Biochemist: The target is prefoldin subunit alpha from Methanocorpusculaceae.

Target sequence: MASNTDQASLEQEVRSLQAYANEYSQQFELLTQQLRFIESARGEALASTESLEAFSGLEGDVPTLLNLGGGISVHAIVTDTKKILVGIGAGITVEKPVEEAITFLHDRVTEMDASAKRLSESLGKLQEQMRAVEQRMQEIYSQTQHR

Starting minibinder sequence: SPSFADSPFYEMQKEQVDDYEDRLSKKYPDVDFDIELQDDGSVEFVFEDEEHSGTLKFKNYNELYLAIQANNLLPLDKEDLIKVLLAIKEQLDQ

The two are predicted to dock like this:
């Protein structure tokens, strides 16, 4: 039979393990959120790249439909297919030749892919740590129930 | 404990911050970067080139990520990078 001191020591270890599990779960949620953000941003960058590649082969005014949301579109004309306004971050927009804008978007996607890979690896390591904590808690419960 | 430095996440986030600083420093050799995860979990991002300097203070790693890594600074040329960093500093100072 475990003494009161031994039982208090095991209870303290369980409380520490529970605190770690809560912190790991919070970090897991944060990293998952970051990964979803990158995946969404990557999809938008790829769609923009496809559109710009289509534009790069055209001359003169290009008729198009401008979506206003809510299923509403208007007729519009793209008057400049060679100079592109590019958002570079923090609300800043710069003008680039269309070929440079395409290269920039490819580079952006490459860096997003690298970042997504690093986040996925961190999530895997975090899951291993969470699993180890859960396993140790199960071992302690088994010890206290077999005395 | 009063210190994030004792958290199991400190080493993970420190590795991520140090890696990001290294990648920035390699791409932009004319800019001095110092990105440091603090004991309380906040991040201090210092940049300086010949003409510009600034300090970005983030409450935690996730705030840094949303403001800087999500904007994907590495594809930028140096001129655009400095513009973005100064704009982020202005937004944080508000």
């Amino acid at each position: 039979m475990a003494s009161n001191t031994d039982q208090a020591s095991l209870e303290q270890e369980v409380r520490s393990l529970q605190a770690y599990a809560n912190e790991y779960s919070q970090q897991f949620e944060l990293l998952t959120q970051q990964l979803r953000f990158i995946e969404s941003a990557r999809g938008e960058a790829l769609a923009s790249t496809e559109s710009l590649e289509a534009f790069s082969g055209l001359e003169g005014d290009v008729p198009t439909l401008l979506n206003l949301g809510g299923g509403i579109s208007v007729h519009a004309i793209v008057t400049d297919t060679k100079k592109i306004l590019v958002g570079i971050g923090a609300g800043i927009t710069v003008e680039k030749p269309v070929e440079e804008a395409i290269t920039f978007l490819h580079d952006r996607v490459t860096e997003m892919d690298a970042s997504a890979k690093r986040l996925s690896e961190s999530l895997g390591k975090l899951q291993e740590q969470m699993r180890a904590v859960e396993q140790r808690m199960q071992e302690i419960y088994s010890q206290t129930q077999h005395r | 404990s009063p210190s994030f430095a004792d958290s199991p996440f400190y080493e993970m986030q420190k590795e991520q911050v140090d890696d990001y600083e290294d990648r920035l420093s390699k791409k932009y050799p004319d800019v001095d970067f110092d990105i440091e995860l603090q004991d309380d979990g906040s991040v201090e991002f210092v940049f300086e080139d010949e003409e510009h300097s600034g300090t970005l203070k983030f409450k935690n790693y996730n705030e840094l990520y949303l403001a800087i890594q999500a904007n994907n600074l590495l594809p930028l040329d140096k001129e655009d990078l400095i513009k973005v960093l100064l704009a982020i500093k202005e937004q944080l100072d508000q």

All structures and effects discussed here come from computation, not from experiment.

What does the binder replacement F9V do?

Structural biologist: It is expected to enhance affinity, and this variant becomes the template for further replacements. In the binder's first helix, F9 lies against target E23, Y24 and Q27, and valine keeps the latter two. Binder S7 now hydrogen-bonds to target E23, while binder M12 reaches target L126. The smaller side chain may let its neighbors settle closer.

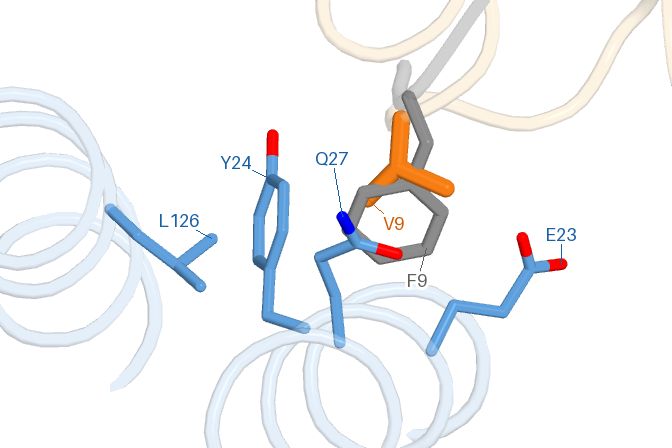
F9V with target E23, Y24, Q27 and L126, showing the old side chain in gray, the new one in orange and target residues in blue. Here and below, any dashes link polar atoms that lie close in one sampled model; the discussion ignores those that don't recur across predictions.

Biochemist: What about L73N?

Structural biologist: The calculation disfavors it, so the template stands. This loop leucine has no lasting contact with the target, whereas asparagine meets target F104 and hydrogen-bonds to R108. New salt bridges also appear elsewhere, but binder P75 trades target F104 and D107 for I88, and binder N62 loses its hydrogen bond to target Q34. The rearrangement may cost more than the added contacts return.

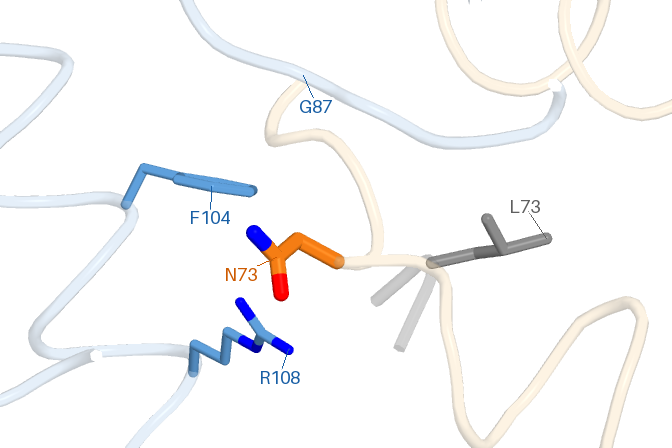
L73N near target G87, F104 and R108, with the old binder laid onto the new pose.

Biochemist: How does V9Q+D80M fare?

Structural biologist: That pair is expected to reduce affinity and is dropped. Glutamine hydrogen-bonds to the backbone of target E23 but leaves target Y24, and binder S7 and P8 lose their hold on E23. In the third helix, methionine keeps target I88 and adds V94, but gives up the salt bridge to target K96. Either replacement could be responsible.

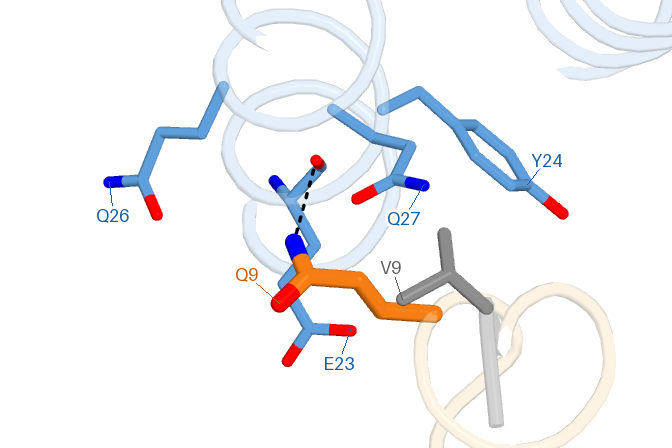
V9Q beside target E23, Y24, Q26 and Q27.

Biochemist: And A87K?

Structural biologist: Predicted affinity is about the same, and the template keeps alanine. Lysine retains this third-helix position's contact with target I92 and extends to target A90, but the extra reach brings no evident benefit.

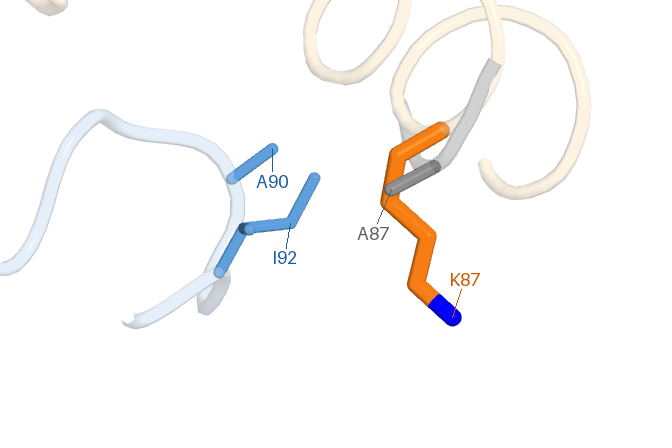
A87K with target A90 and I92.

Biochemist: What happens with Y65F+A70Q?

Structural biologist: The calculation is indifferent, so neither is adopted here. Both sit in the second helix. Without the hydroxyl, residue 65 keeps target Q34 and adds the hydrophobic I38 and L119. However, glutamine loses alanine's contact with target F37, and binder N62 loses its hydrogen bond to target Q34. Gains and losses may cancel.

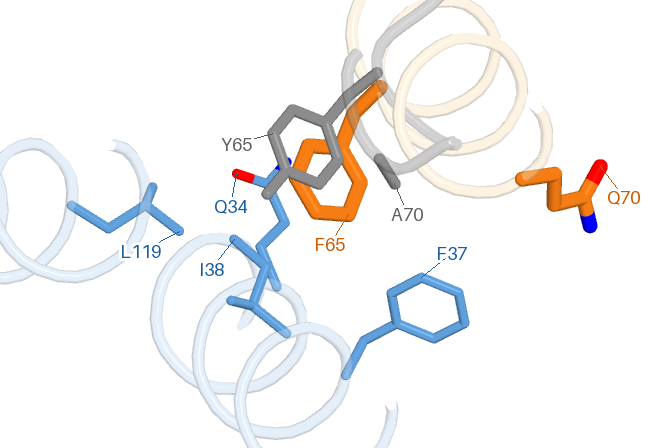
Y65F+A70Q among target Q34, F37, I38 and L119.

Biochemist: What is the result for V9F+R23E?

Structural biologist: It is strongly disfavored by the calculation, and the template stays. Phenylalanine touches more of the target than valine, adding E23 and L126, yet it undoes a replacement that was favored alone. Farther along the first helix, glutamate swaps the charge pairings: it bridges to target R118 and sits near the like-charged target E111, the reverse of arginine. Restoring phenylalanine probably contributes, but the contacts do not explain so large a drop.

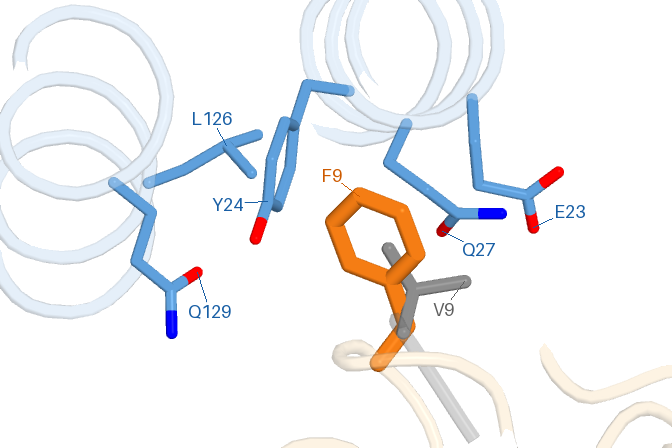
V9F with target E23, Y24, Q27, L126 and Q129.

Biochemist: How about Q13H+L74E?

Structural biologist: Little change in affinity is expected, and the pair is left out. Histidine in the first helix preserves the hydrogen bond to target Q27 and also rests against it. The loop glutamate still lies against target E111, as leucine does, though it brings like charges together, and binder N62 slips off target L30. The combination appears to be tolerated.

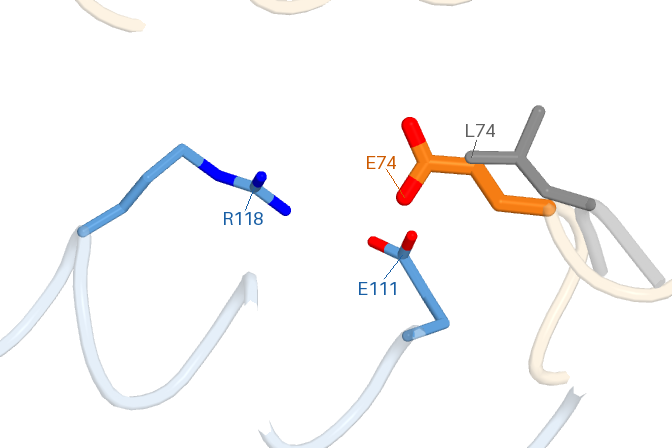
L74E near target E111 and R118.

Biochemist: What does Y65F+A87L give?

Structural biologist: This variant is favored by the calculation and becomes the template. Where tyrosine meets only target Q34, phenylalanine also engages F37, I38 and L119, a nonpolar patch that plausibly suits a ring without a hydroxyl. Leucine spans target A90 and I92, where alanine reaches only I92. Binder R23 and Q69 gain hydrogen bonds to target S115, and binder D19 settles against target R118. Neither replacement is tested alone, so the credit belongs to the pair.

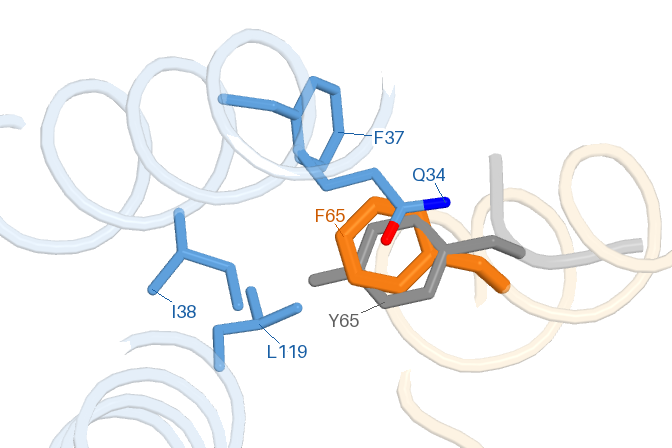
Y65F with target Q34, F37, I38 and L119.

Biochemist: And Q16L+P75V?

Structural biologist: Together they are expected to enhance affinity, and both join the template. In the first helix, leucine exchanges a hydrogen bond to target S122 for packing against it. In the loop, valine keeps proline's contacts with target F104, D107 and R108 and adds E111. Binder M12 also gains target Q129, and binder Y61 meets target L30 and hydrogen-bonds to Q34. This suggests a closer overall fit, though the two contributions cannot be separated.

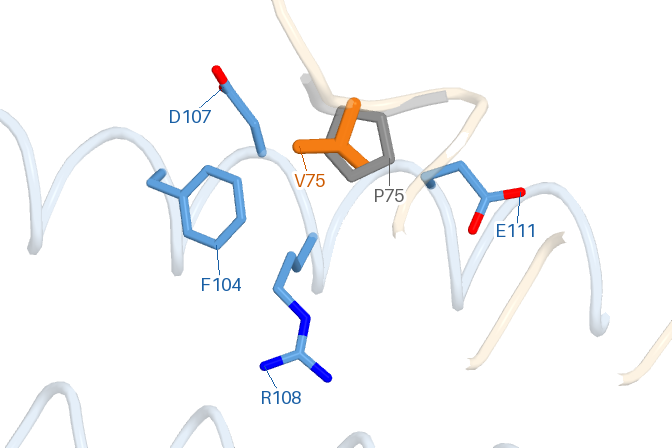
P75V beside target F104, D107, R108 and E111.

Biochemist: What comes of N72Q+Q91N?

Structural biologist: The calculation finds no real difference, so the template is unchanged. The loop glutamine keeps the backbone hydrogen bond to target I88 and the packing against target F104 and R108. It adds a bond to the backbone of target G87 and loses the one to R108, which binder Q69 picks up. In the third helix, shortening residue 91 removes only a glancing contact with target A90.

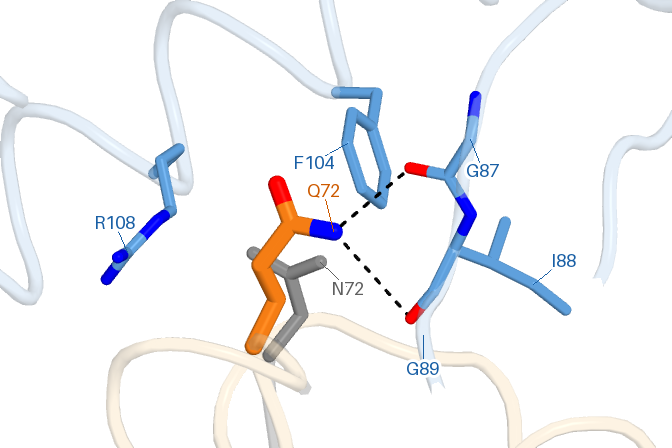
N72Q with target G87, I88, G89, F104 and R108.

Biochemist: How does F65L+N72D compare?

Structural biologist: It is expected to reduce affinity and is not kept. Leucine touches target L30 but abandons the ring's whole patch of Q34, F37, I38 and L119. Aspartate loses asparagine's hydrogen bonds and merely grazes target R108 and M112; its side chain cannot donate a hydrogen bond to a backbone carbonyl. Binder Y61 also lets go of target Q34. Both sites look weakened, but their shares are unknown.

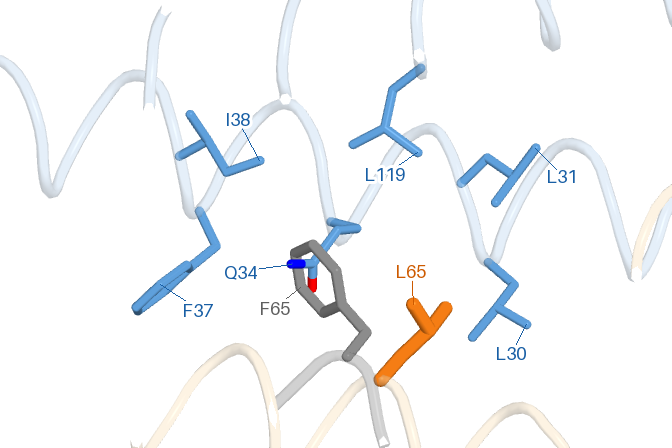
F65L among target L30, L31, Q34, F37, I38 and L119.

Biochemist: What about D80H+I88L in the binder's third helix?

Structural biologist: Modelled affinity holds about level, and neither is retained. Histidine keeps aspartate's contact with target I88 and adds V94, while leucine firms up a marginal contact with target A90. Binder Q69 loses target I38, which may offset those gains.

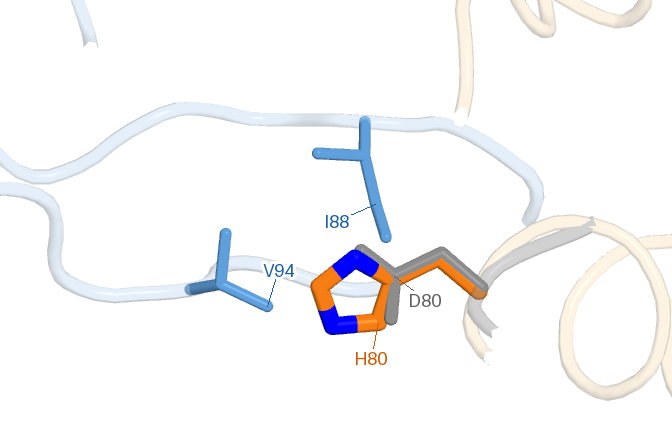
D80H next to target I88 and V94.

Biochemist: And D19S+L76Q?

Structural biologist: This is neither favored nor disfavored, so the template stands. In the first helix, serine replaces the salt bridge and packing at target R118 with a hydrogen bond. The loop glutamine loses leucine's contact with target F104 but stays against target I88 and bonds to its backbone. The new polar contacts may compensate for what is lost.

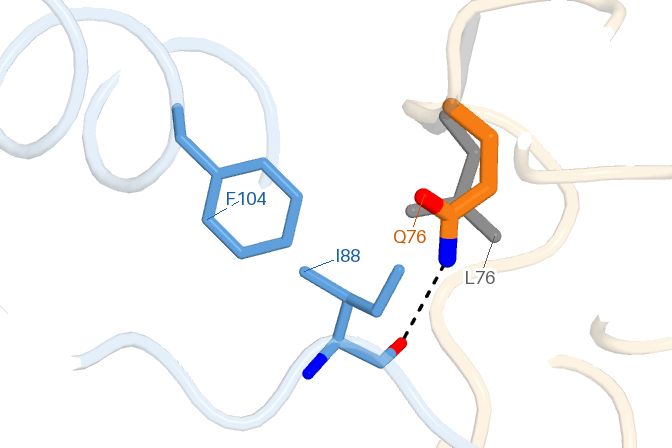
L76Q with target I88 and F104.

Biochemist: What is predicted for P8Y+L74R?

Structural biologist: The calculation disfavors the pair, and it is set aside. In the loop before the first helix, proline lies against target Y20, E23 and Y24; tyrosine keeps only Y24 and turns to L126 and Q129. Arginine adds a salt bridge to target E111 and a hydrogen bond to target S115, but binder R23 loses its own bond to S115, and binder M12 trades target Q129 for S122. The larger side chains may be displacing existing contacts.

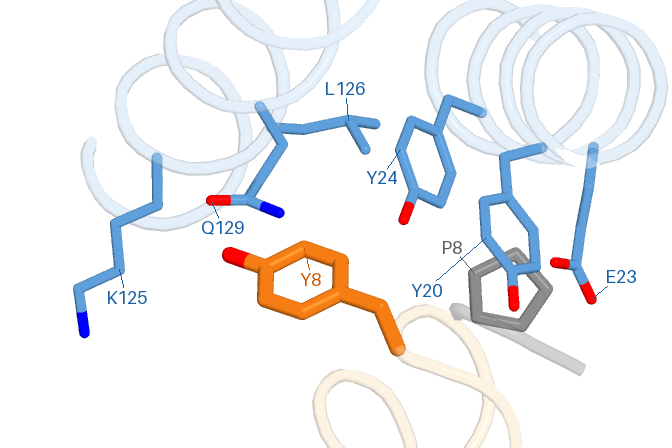
P8Y with target Y20, E23, Y24, K125, L126 and Q129.

Biochemist: What does L66V+I88K do?

Structural biologist: Expected affinity hardly moves, and the template is kept. Valine in the second helix no longer reaches target F37, while lysine only brushes target A90, as isoleucine does. The contact from binder L66 seems dispensable, perhaps because binder F65 and Q69 also cover target F37.

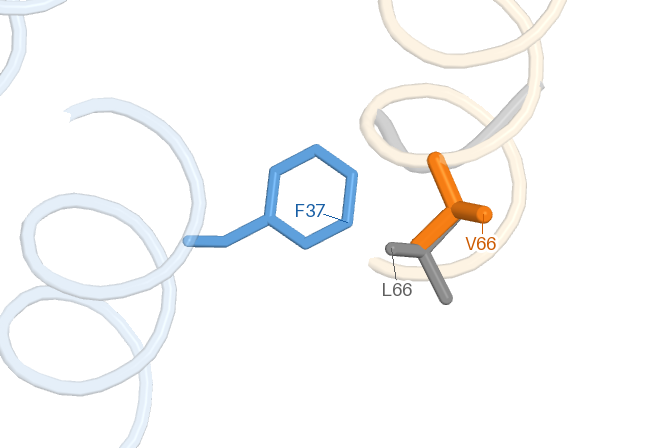
L66V near target F37.

Biochemist: How does D6S+R23E turn out?

Structural biologist: The calculation rates it about equal to the template, which stays. Binder loop position 6 makes no stable contact either way. Glutamate loses arginine's salt bridge to target E111 and hydrogen bond to target S115, and binder D19 loses its bridge to target R118. Binder Y20 takes over the bond to S115, which only partly explains the tolerance. R23E is thus not always costly, although both its partner and the template differ from those in V9F+R23E.

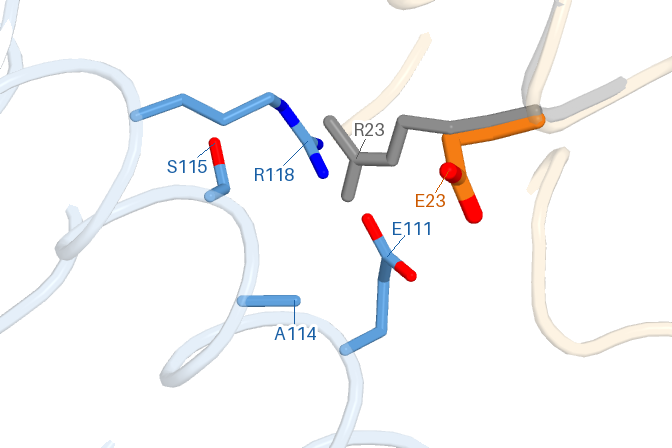
R23E with target E111, A114, S115 and R118.

Biochemist: And P8V+Q91M?

Structural biologist: No appreciable change in affinity is expected, so neither is carried forward. Valine keeps target Y24 but exchanges Y20 and E23 for Q129, and binder S7 loses its hydrogen bond to target E23. Methionine sits more firmly on target A90 than glutamine does, and binder L16 gains target R118 and L119, possibly balancing the losses.

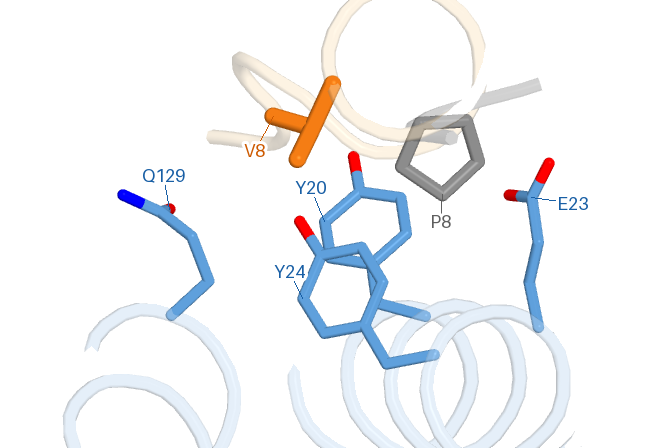
P8V beside target Y20, E23, Y24 and Q129.

Biochemist: Which variant ranks highest overall?

Structural biologist: The template carrying F9V+Q16L+Y65F+P75V+A87L. It is strongly favored over the starting design, and its interface is predicted with confidence.

Its sequence is: SPSFADSPVYEMQKELVDDYEDRLSKKYPDVDFDIELQDDGSVEFVFEDEEHSGTLKFKNYNELFLAIQANNLLVLDKEDLIKVLLLIKEQLDQ

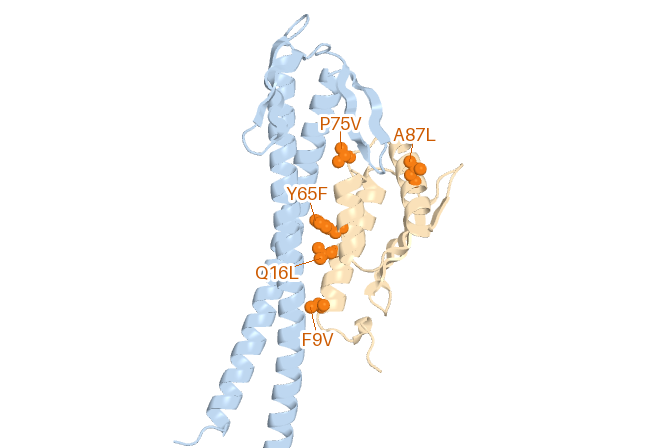
The whole final complex, with the target in pale blue, the binder in pale orange and side chains that differ from the start as orange spheres.

Biochemist: So what does this target want from a binder?

Structural biologist: The predictions favor nonpolar side chains sized to their sites. The clearest case is binder position 9, where valine is preferred to phenylalanine against target Y24 and Q27. Phenylalanine at 65, on target F37, I38 and L119, is favored together with leucine at 87, on target A90 and I92. Likewise, leucine at 16, on target S122, is favored together with valine at 75, on the target helix spanning F104 to E111.

Around these, the favored model keeps a hydrogen-bond donor at binder position 72 for the backbone of target I88, with either asparagine or glutamine appearing to serve. A compact residue at 8 lies against target Y24. Binder D19 and R23 pair with target R118 and E111, although some variants lose these bridges at no net predicted cost.

The predictions argue against phenylalanine at 9 and asparagine at 73. From paired replacements only, they also caution against glutamine at 9 with methionine at 80, leucine at 65 with aspartate at 72, and tyrosine at 8 with arginine at 74. Several of these disfavored variants add a hydrogen bond or salt bridge, so any new contact has to be weighed against those it displaces.